# A helical minibinder against a Spirurina PLAT domain-containing protein

## The starting design

The target is a PLAT domain-containing protein from Spirurina, and the sequence used may be one domain of it.

Target sequence: MVKSPYFGLGIIDCAYSVVVRTSNKENAGTTANIFVQLTDVEGMQTDKVRLKCSISHRKKFQRGHSDLFLLIEQNPLSKLKSLEVWHEKKGDCKPWLLHSVYIIEHMHHILYQFPCHKWLGDDPDDLVIFSFAKKIMLLRHKNQKD

Starting binder sequence: GEEEREGAKADMRVWAAVVKRRIAELEDFLENNPDADPDDRAQSRELLEKGKIGYAAAMRIINA

A model of the two together, with the target as the first chain:
């Protein structure tokens, strides 16, 4: 009964929506394994989470697409500071041109943007990107509902 | 400031429309294929649930 990550650990444990935008440039997409890790201002971190199944697209990380993932079963974090994105090169996997990542924090309705605009996996030293959070919106009850 | 906020909302509207379409496709699959492979149906229900969570989160930001 409580084994379902959504049913027993559902909305509360699904604290983040992650929207990953692949640049709309020739050859920008990848089939590599992509991982993310969030760090807050207090130094607390999520696990290094593989982005497996895109909710928005059947094939993930294609040029010009934005792919939705949910982070589940992760430690609660305070205000986000940074995002790390890892490109795990396997065989002949192509480099990836990451445009940006939006993150929606569900409990407090906070939108973060993590700009990137960099190739990952083209050079042995380009397997990870650090991006600092740019807080775009904080949704509080300052206005009427509706 | 406000330009960045409106730009983010515009991006979220485009993305939300894609997710809404995917949700409808998953709902249609589940409704019209009760005898499909149980593993495929279970994965579709999982993606549908996750999609609704992400869509609702996006719409809260869009409508803010």
């Amino acid at each position: 009964m409580v084994k379902s990550p959504y049913f027993g650990l559902g909305i509360i444990d699904c604290a983040y929506s992650v929207v990953v935008r692949t640049s709309n440039k020739e050859n920008a997409g990848t089939t590599a394994n992509i991982f993310v890790q969030l760090t807050d201002v207090e130094g607390m971190q999520t696990d290094k989470v593989r982005l497996k199944c895109s909710i928005s697209h059947r094939k993930k990380f294609q040029r010009g697409h934005s792919d939705l993932f949910l982070l589940i079963e992760q430690n609660p974090l305070s205000k986000l500071k940074s995002l790390e994105v890892w490109h795990e090169k396997k065989g002949d996997c192509k480099p990836w041109l990451l445009h940006s990542v939006y993150i929606i924090e569900h409990m407090h309705h906070i939108l973060y943007q993590f700009p990137c605009h960099k190739w990952l996996g083209d050079d042995p030293d380009d397997l990870v990107i650090f991006s600092f959070a740019k807080k775009i919106m904080l949704l509080r009850h300052k206005n009427q509902k509706d | 400031g406000e330009e960045e906020r409106e730009g983010a909302k515009a991006d979220m509207r485009v993305w939300a429309a894609v997710v809404k379409r995917r949700i409808a496709e998953l709902e249609d699959f589940l409704e019209n294929n009760p005898d499909a492979d149980p593993d495929d149906r279970a994965q579709s229900r999982e993606l549908l649930e996750k999609g609704k969570i992400g869509y609702a989160a996006a719409m809260r930001i869009i409508n803010a």

All structures and outcomes here are computed, and none has been checked by experiment.

The 64-residue binder lays two helices across the target's strands and neighboring loops. On helix 1, binder Glu4 and Asp11 form salt bridges with target Lys134 and Arg21, while binder Met12 and Trp15 lie on the strands and Val18 and Arg22 meet the loop around target Ser56. Helix 2 runs from target Ile55 past Leu70 and Ile104 to Leu139. Each mutant is made from the current lead, initially this design, and compared with it. All substitutions are in the binder.

## Helix 1 and its flanking loops

The A8V+R22K mutant alters Ala8, which rests on target Tyr102, and Arg22, which lies against target Ser56 and Arg58. Predicted binding is greatly reduced. The mutant cannot be placed reliably on the target, and the effects of the two substitutions cannot be separated.

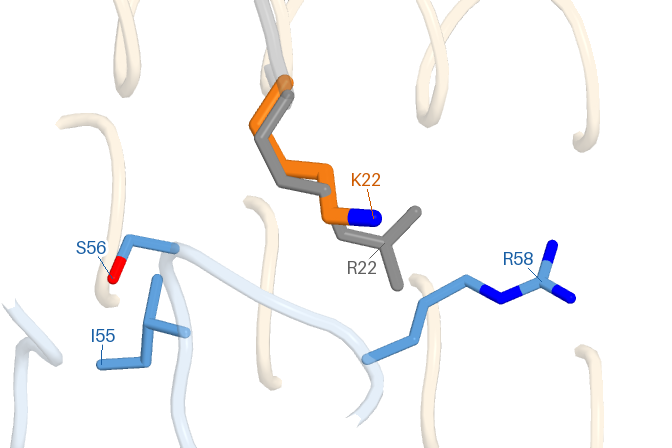
R22K is overlaid on the earlier pose near target Ile55, Ser56 and Arg58, with the old side chain gray, the new one orange and target residues blue. Only one of the repeated predictions is pictured each time, with dashes for its possible hydrogen bonds; a bond that most other predictions lack is treated as absent in the text.

L26W enlarges a leucine that has no consistent contact with the target. It is computed to be strongly unfavorable. Trp26 does reach target Ile55, so the contacts leave the loss unexplained.

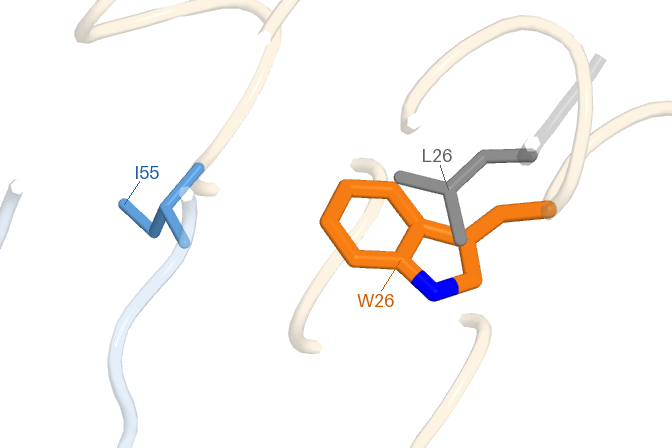
L26W is shown with target Ile55.

R5Q replaces an arginine lying against target Met137. Predicted binding is improved, and this mutant becomes the current lead. Gln5 keeps the Met137 contact, adds one with target Ile136 and hydrogen bonds to that residue's backbone. A shorter, neutral amide probably suits this spot, where exposed backbone runs between hydrophobic side chains.

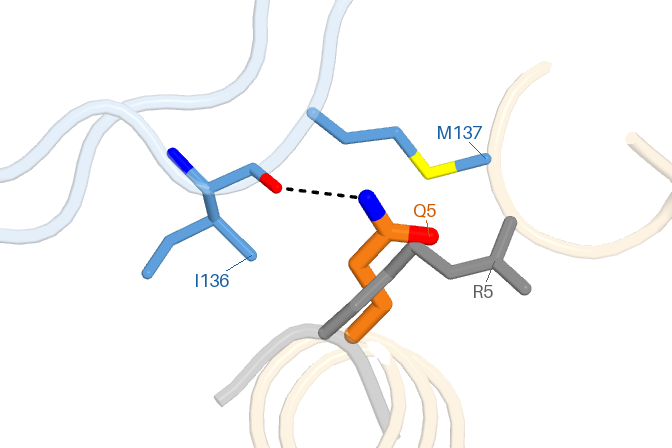
R5Q is shown with target Ile136 and Met137.

In W15L+V19I+A57K, Trp15 starts out covering target Val19, Ser66 and Leu68, binder Val19 touches target Ser56 and Leu68, and Ala57 sits on target Ile104. The mutant is expected to be a weaker binder. Leu15 gives up Ser66, Ile19 adds target Ile55, and Lys57 meets target His106 instead of Ile104. The binder shifts, losing its salt bridge to target Lys134. The smaller side chain at 15 or the new charge at 57 could each contribute.

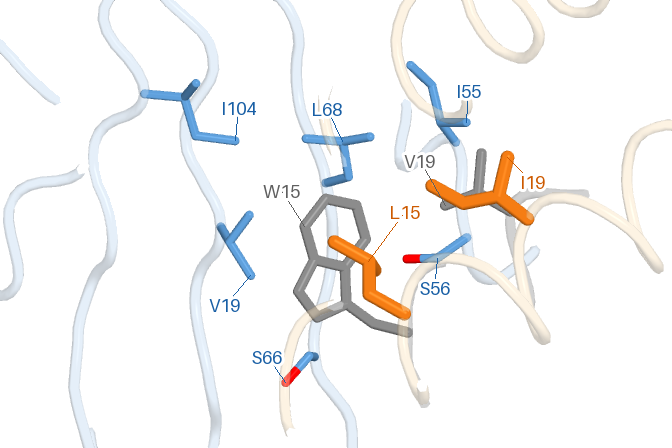
W15L and V19I are shown with target Val19, Ile55, Ser56, Ser66, Leu68 and Ile104.

E31D shortens an acidic residue that makes no steady contact with the target. Predicted binding is essentially unchanged, and the substitution is not kept. Asp31 also stays clear of the target, as fits a conservative change outside the interface.

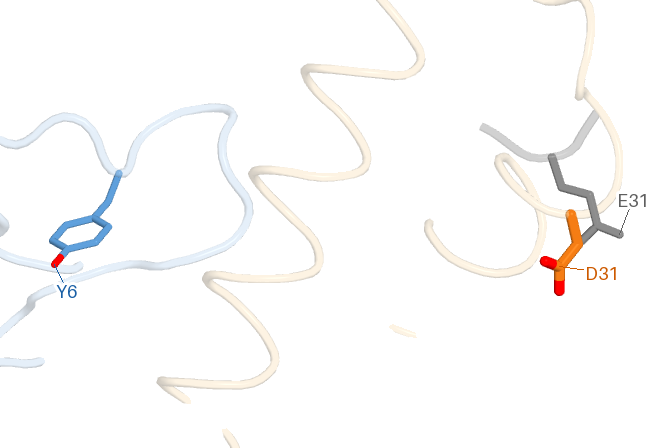
E31D is shown with target Tyr6.

## Helix 2 and the Ile55 region

L48F+E49P changes Leu48, which has no stable target contact, and Glu49, which touches target Leu9 and Ile12. The pair is predicted to diminish binding sharply, and no dependable pose emerges. Proline lacks the backbone NH used in helical hydrogen bonds and may distort helix 2, although Phe48 could share the blame.

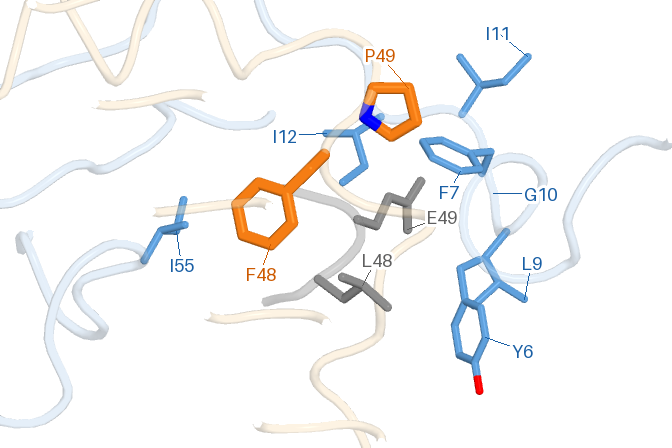
E49P and L48F are overlaid on the earlier pose near target Leu9, Ile11, Ile12 and Ile55.

L26W+G54V combines the tryptophan substitution at the noncontacting Leu26 with a change at Gly54, which only grazes target Ser17, Leu68 and Leu70. This mutant is superior by the score, and both substitutions enter the current lead. Val54 now presses against those three residues and target Ile55, while Trp26 also meets Ile55. Binder Trp15 gains a hydrogen bond to target Ser66.

Valine plausibly fills a largely hydrophobic gap left by glycine. Since L26W alone was strongly unfavorable in the starting design, the gain probably needs Val54, but G54V is not tested alone.

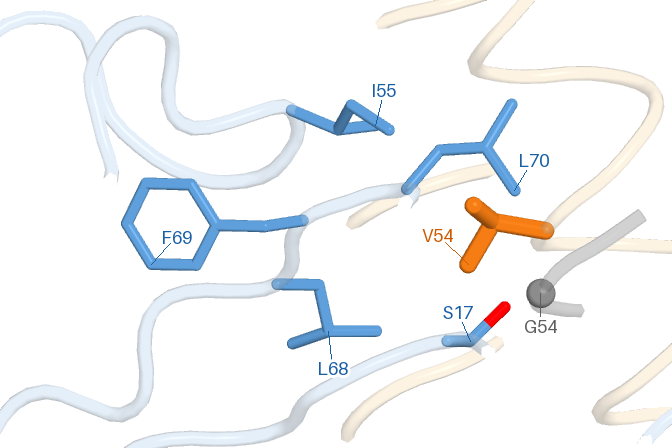
G54V is shown with target Ser17, Ile55, Leu68, Phe69 and Leu70.

## The middle of helix 1 and adjoining contacts

V18P replaces a valine resting on target Ser56. The computed effect is about neutral, and the lead stays as it is. Pro18 touches target Ser56 and His57, and binder Arg22 gains a hydrogen bond to the backbone of target Ser54. Binder Trp15 and Val54 lose some packing, which may offset these gains.

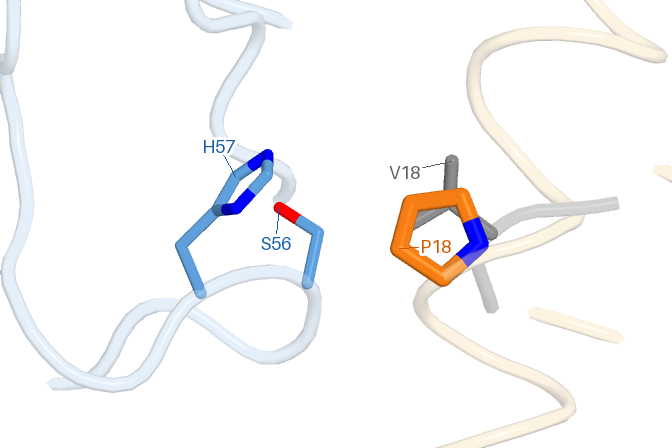
V18P is shown with target Ser56 and His57.

W15Y+R22L changes two interface residues. Trp15 contacts target Val19, Leu68 and Tyr102 and hydrogen bonds to Ser66. Arg22 touches target Ser56 and hydrogen bonds to the backbone of Ile55, close to the like charge of Arg58. The mutant is expected to be a far weaker binder. Its position on the target is uncertain, and either the smaller ring or the loss of arginine's hydrogen bond could be responsible.

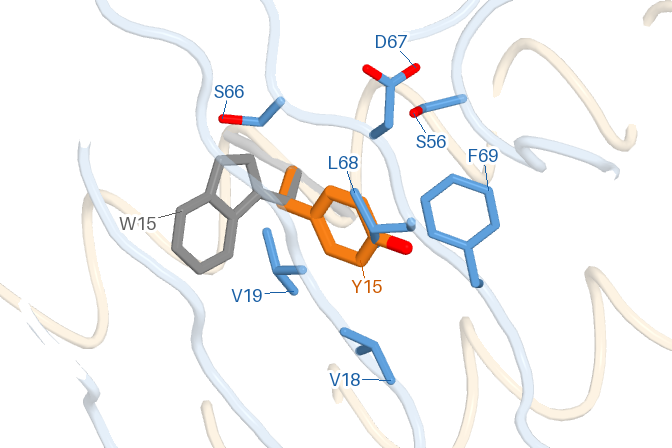
W15Y is overlaid on the earlier pose near target Val19, Ser56, Ser66 and Leu68.

E4T+W15F+I53M alters Glu4, which has no steady contact in this lead, Trp15 on the target's strands, and Ile53, which lies on target Ile11 and Leu70. Predicted binding is reduced. Thr4 remains out of contact and Met53 keeps both partners, but Phe15 retains only target Val19 and Leu68, and the binder moves. Phenylalanine covers less surface and cannot donate tryptophan's hydrogen bond, making it a plausible but unproven cause.

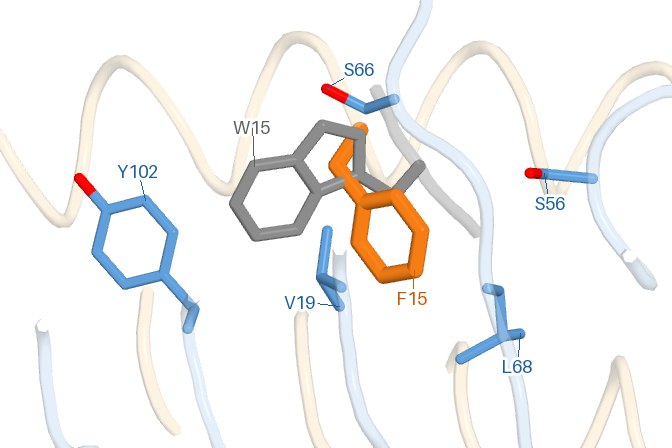
W15F is shown with target Val19, Ser56, Ser66, Leu68 and Tyr102.

R22E reverses the charge of the arginine that bonds to the target's Ile55 backbone near Arg58. The substitution is computed to be highly unfavorable. Glu22 still touches target Ser56 but loses the hydrogen bond. A carboxylate cannot donate to a backbone carbonyl, and this apparently outweighs any relief of repulsion from Arg58.

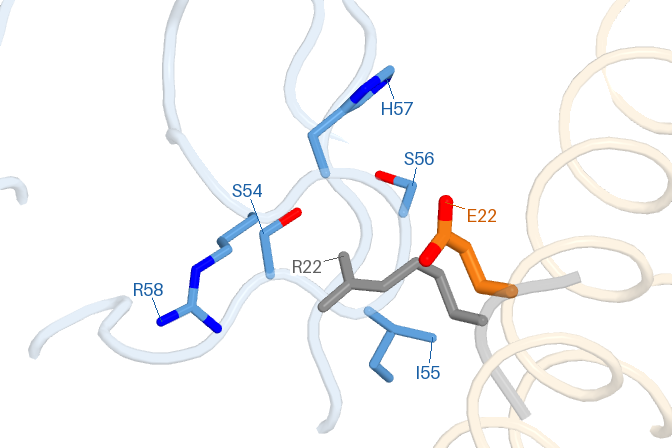
R22E is shown with target Ser54, Ile55, Ser56, His57 and Arg58.

## Contacts around Leu70 and the Ser54 to Arg58 loop

I53Q places a polar amide where isoleucine meets target Ile11 and Leu70. The mutant is far inferior by the score and has no well-defined pose. These aliphatic neighbors probably call for a nonpolar partner, consistent with methionine having preserved both contacts.

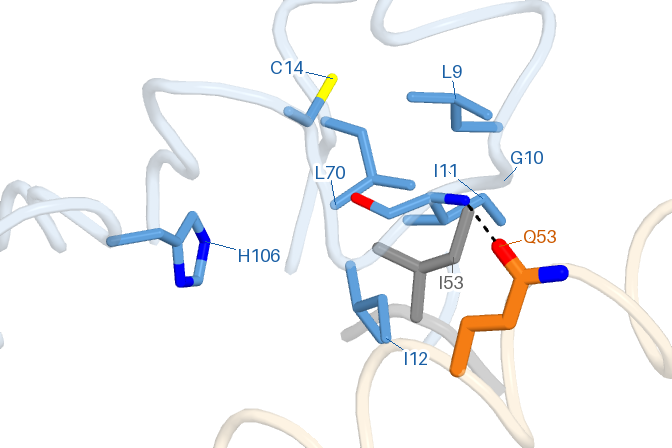
I53Q is shown with target Ile11, Ile12, Leu70 and His106.

G1A+V54Q+I61P changes the noncontacting Gly1, Val54 among target Ser17, Ile55, Leu68 and Leu70, and Ile61 on target Ile104 and Leu111. Predicted binding is severely reduced, with no trustworthy placement of the binder. A polar group in the hydrophobic gap and a proline in helix 2 are both reasonable suspects.

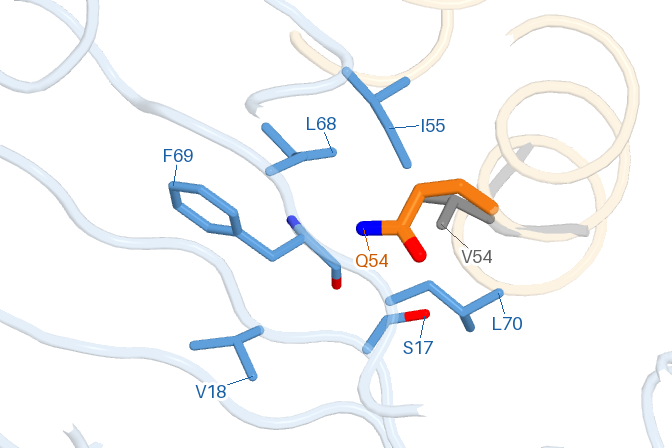
V54Q is overlaid on the earlier pose near target Ser17, Ile55, Leu68 and Leu70.

R22L, now on its own, replaces the arginine that contacts target Ser56 and the Ile55 backbone. It is predicted to diminish binding greatly, and the complex is again poorly defined. Leucine's side chain cannot hydrogen bond to the loop, which is the likely reason. This substitution alone could account for the W15Y+R22L result, leaving the effect of Tyr15 unknown.

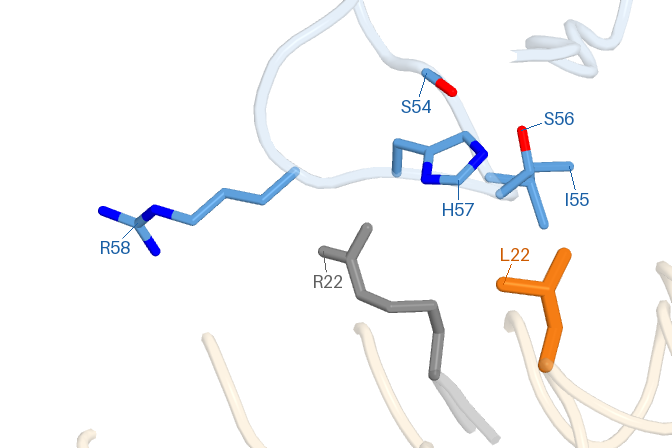
R22L is shown with target Ser54, Ile55, Ser56, His57 and Arg58.

## Packing along both helices

A16L+V18P+A24P changes two alanines without steady target contacts, along with Val18 on target Ser56. The combination is predicted to boost binding and becomes the current lead. Leu16 just brushes target Leu68, Pro18 stays on Ser56, and Pro24 has no lasting contact.

The binder settles into a new position. Its Glu4 gains target Ile136, Gln5 hydrogen bonds to the Met137 backbone, and Met12 trades Leu111 for Leu138, while Trp15 lets go of Ser66. The prolines may reshape helix 1 to allow this fit. V18P alone was neutral, so the gain seems to need at least one of the other substitutions.

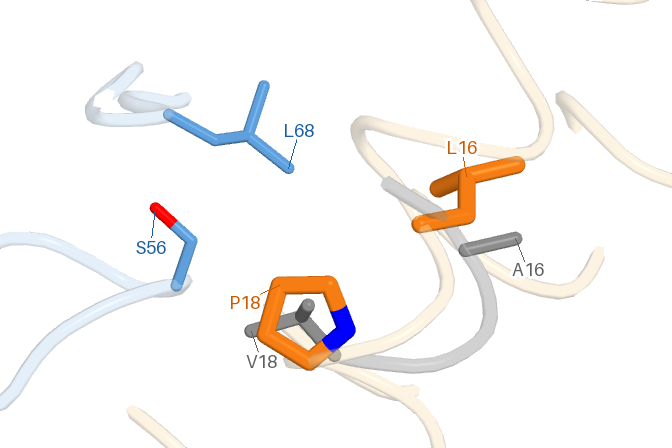
V18P and A16L are shown with target Ser56 and Leu68.

W15L+V19A+W26L shrinks three side chains. Trp15 now lies on target Val19, Tyr102 and Leu111, binder Val19 on target Ile55 and Ser56, and Trp26 on Ile55. The mutant is expected to bind much more weakly. Leu15 instead meets target Arg21, Ser66 and Tyr102, with a backbone hydrogen bond to Ser66. Ala19 hardly reaches the target and Leu26 loses contact. The combined loss of hydrophobic bulk is a likely cause.

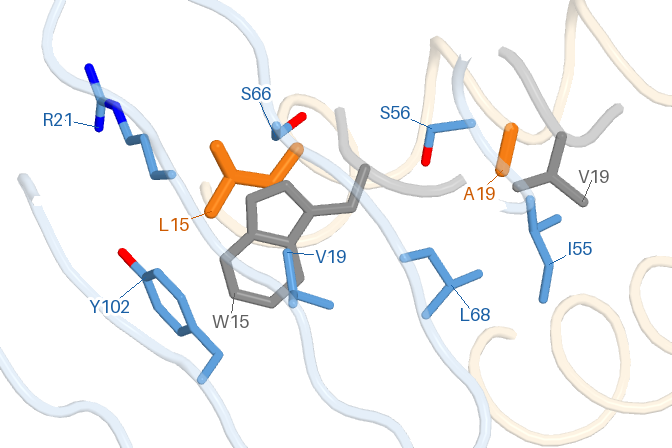
W15L and V19A are shown with target Val19, Arg21, Ile55, Ser56, Ser66, Leu68 and Tyr102.

R22S+I61M replaces Arg22, now hydrogen bonded to the backbone of target Ser54, Ile55 and His57, and Ile61, which contacts target His109, Leu138 and Leu139. The pair is computed to be very unfavorable. Ser22 bonds only to Ile55, Met61 keeps only His109, and the pose changes. Serine is probably too short to span the loop, though the lost leucine contacts may matter too.

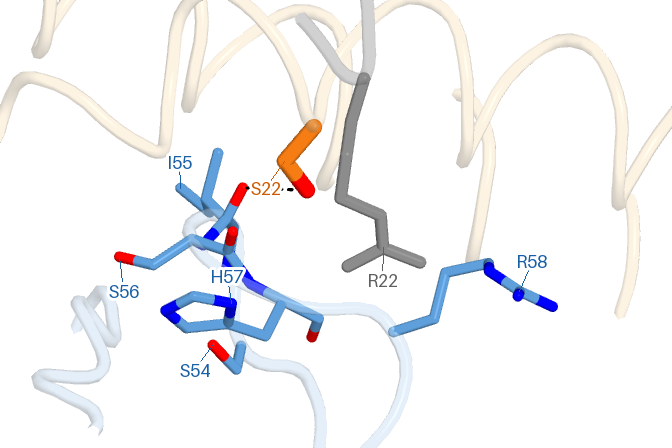
R22S is shown with target Ser54, Ile55, Ser56, His57 and Arg58.

L16M+L47F+E49Y alters Leu16 at the edge of target Leu68, Leu47 on target Cys53 and Ile55, and Glu49, which has no steady contact in this lead. The mutant is markedly inferior by the score. Met16 sits more fully on Leu68, but Phe47 loses Ile55 and Tyr49 finds no partner. Binder Glu4 and Gln5 also lose their bonds to target Lys134 and Met137. The larger side chains may unseat the binder, but no single cause is clear.

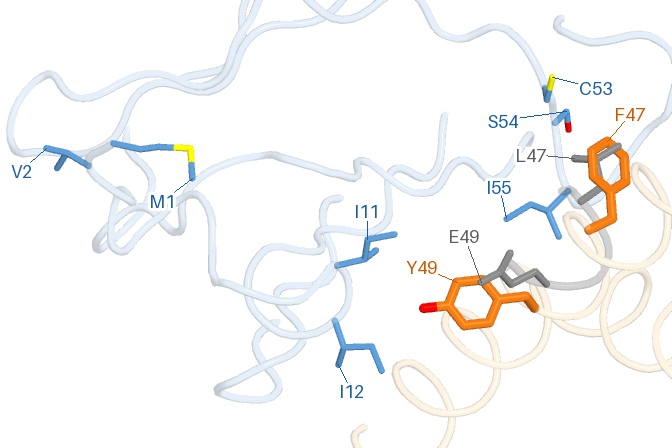
L47F and E49Y are shown with target Ile11, Ile12, Cys53, Ser54 and Ile55.

## The resulting interface

The best design overall is R5Q+A16L+V18P+A24P+L26W+G54V. Its predicted binding is far better than that of the starting design, and its interface is modelled with confidence.

Final binder sequence: GEEEQEGAKADMRVWLAPVKRRIPEWEDFLENNPDADPDDRAQSRELLEKGKIVYAAAMRIINA

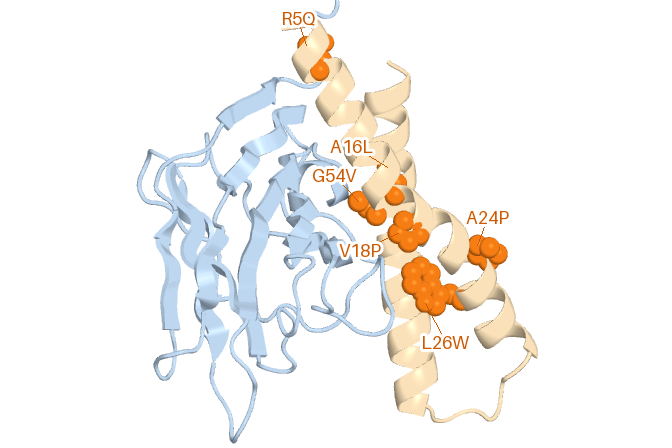
The final complex shows the target in pale blue, the binder in pale orange and the side chains that differ from the start as orange spheres.

The predictions favor hydrophobic coverage of the target's strands and Ile55, flanked by hydrogen bonds to exposed loop backbone. At binder position 22 they favor arginine, a long donor that reaches target Ser54, Ile55 and His57. Every mutant lacking it fares much worse, despite the nearby target Arg58. At position 5 they favor glutamine against the backbone around target Ile136 and Met137, with binder Glu2 and Glu4 pairing with target Arg140 and Lys134.

Between these sites, the predictions favor a large aromatic residue, Trp15, over target Val19, Tyr102 and Leu111, although its replacements are tested only in combination. They also favor nonpolar residues at 53 and 54 over target Leu70 and Leu68. Binder Val19, Trp26 and Leu47 surround target Ile55, with Trp26 succeeding only alongside Val54, and Met12 and Ile61 meet target Leu138.

The changes to avoid, by these predictions, are replacing Arg22, putting polar residues at 53 or 54, and shrinking the side chains at 15, 19 and 26 together. Both mutants with a new proline in helix 2 also fare badly, whereas prolines at 18 and 24 in helix 1 are tolerated.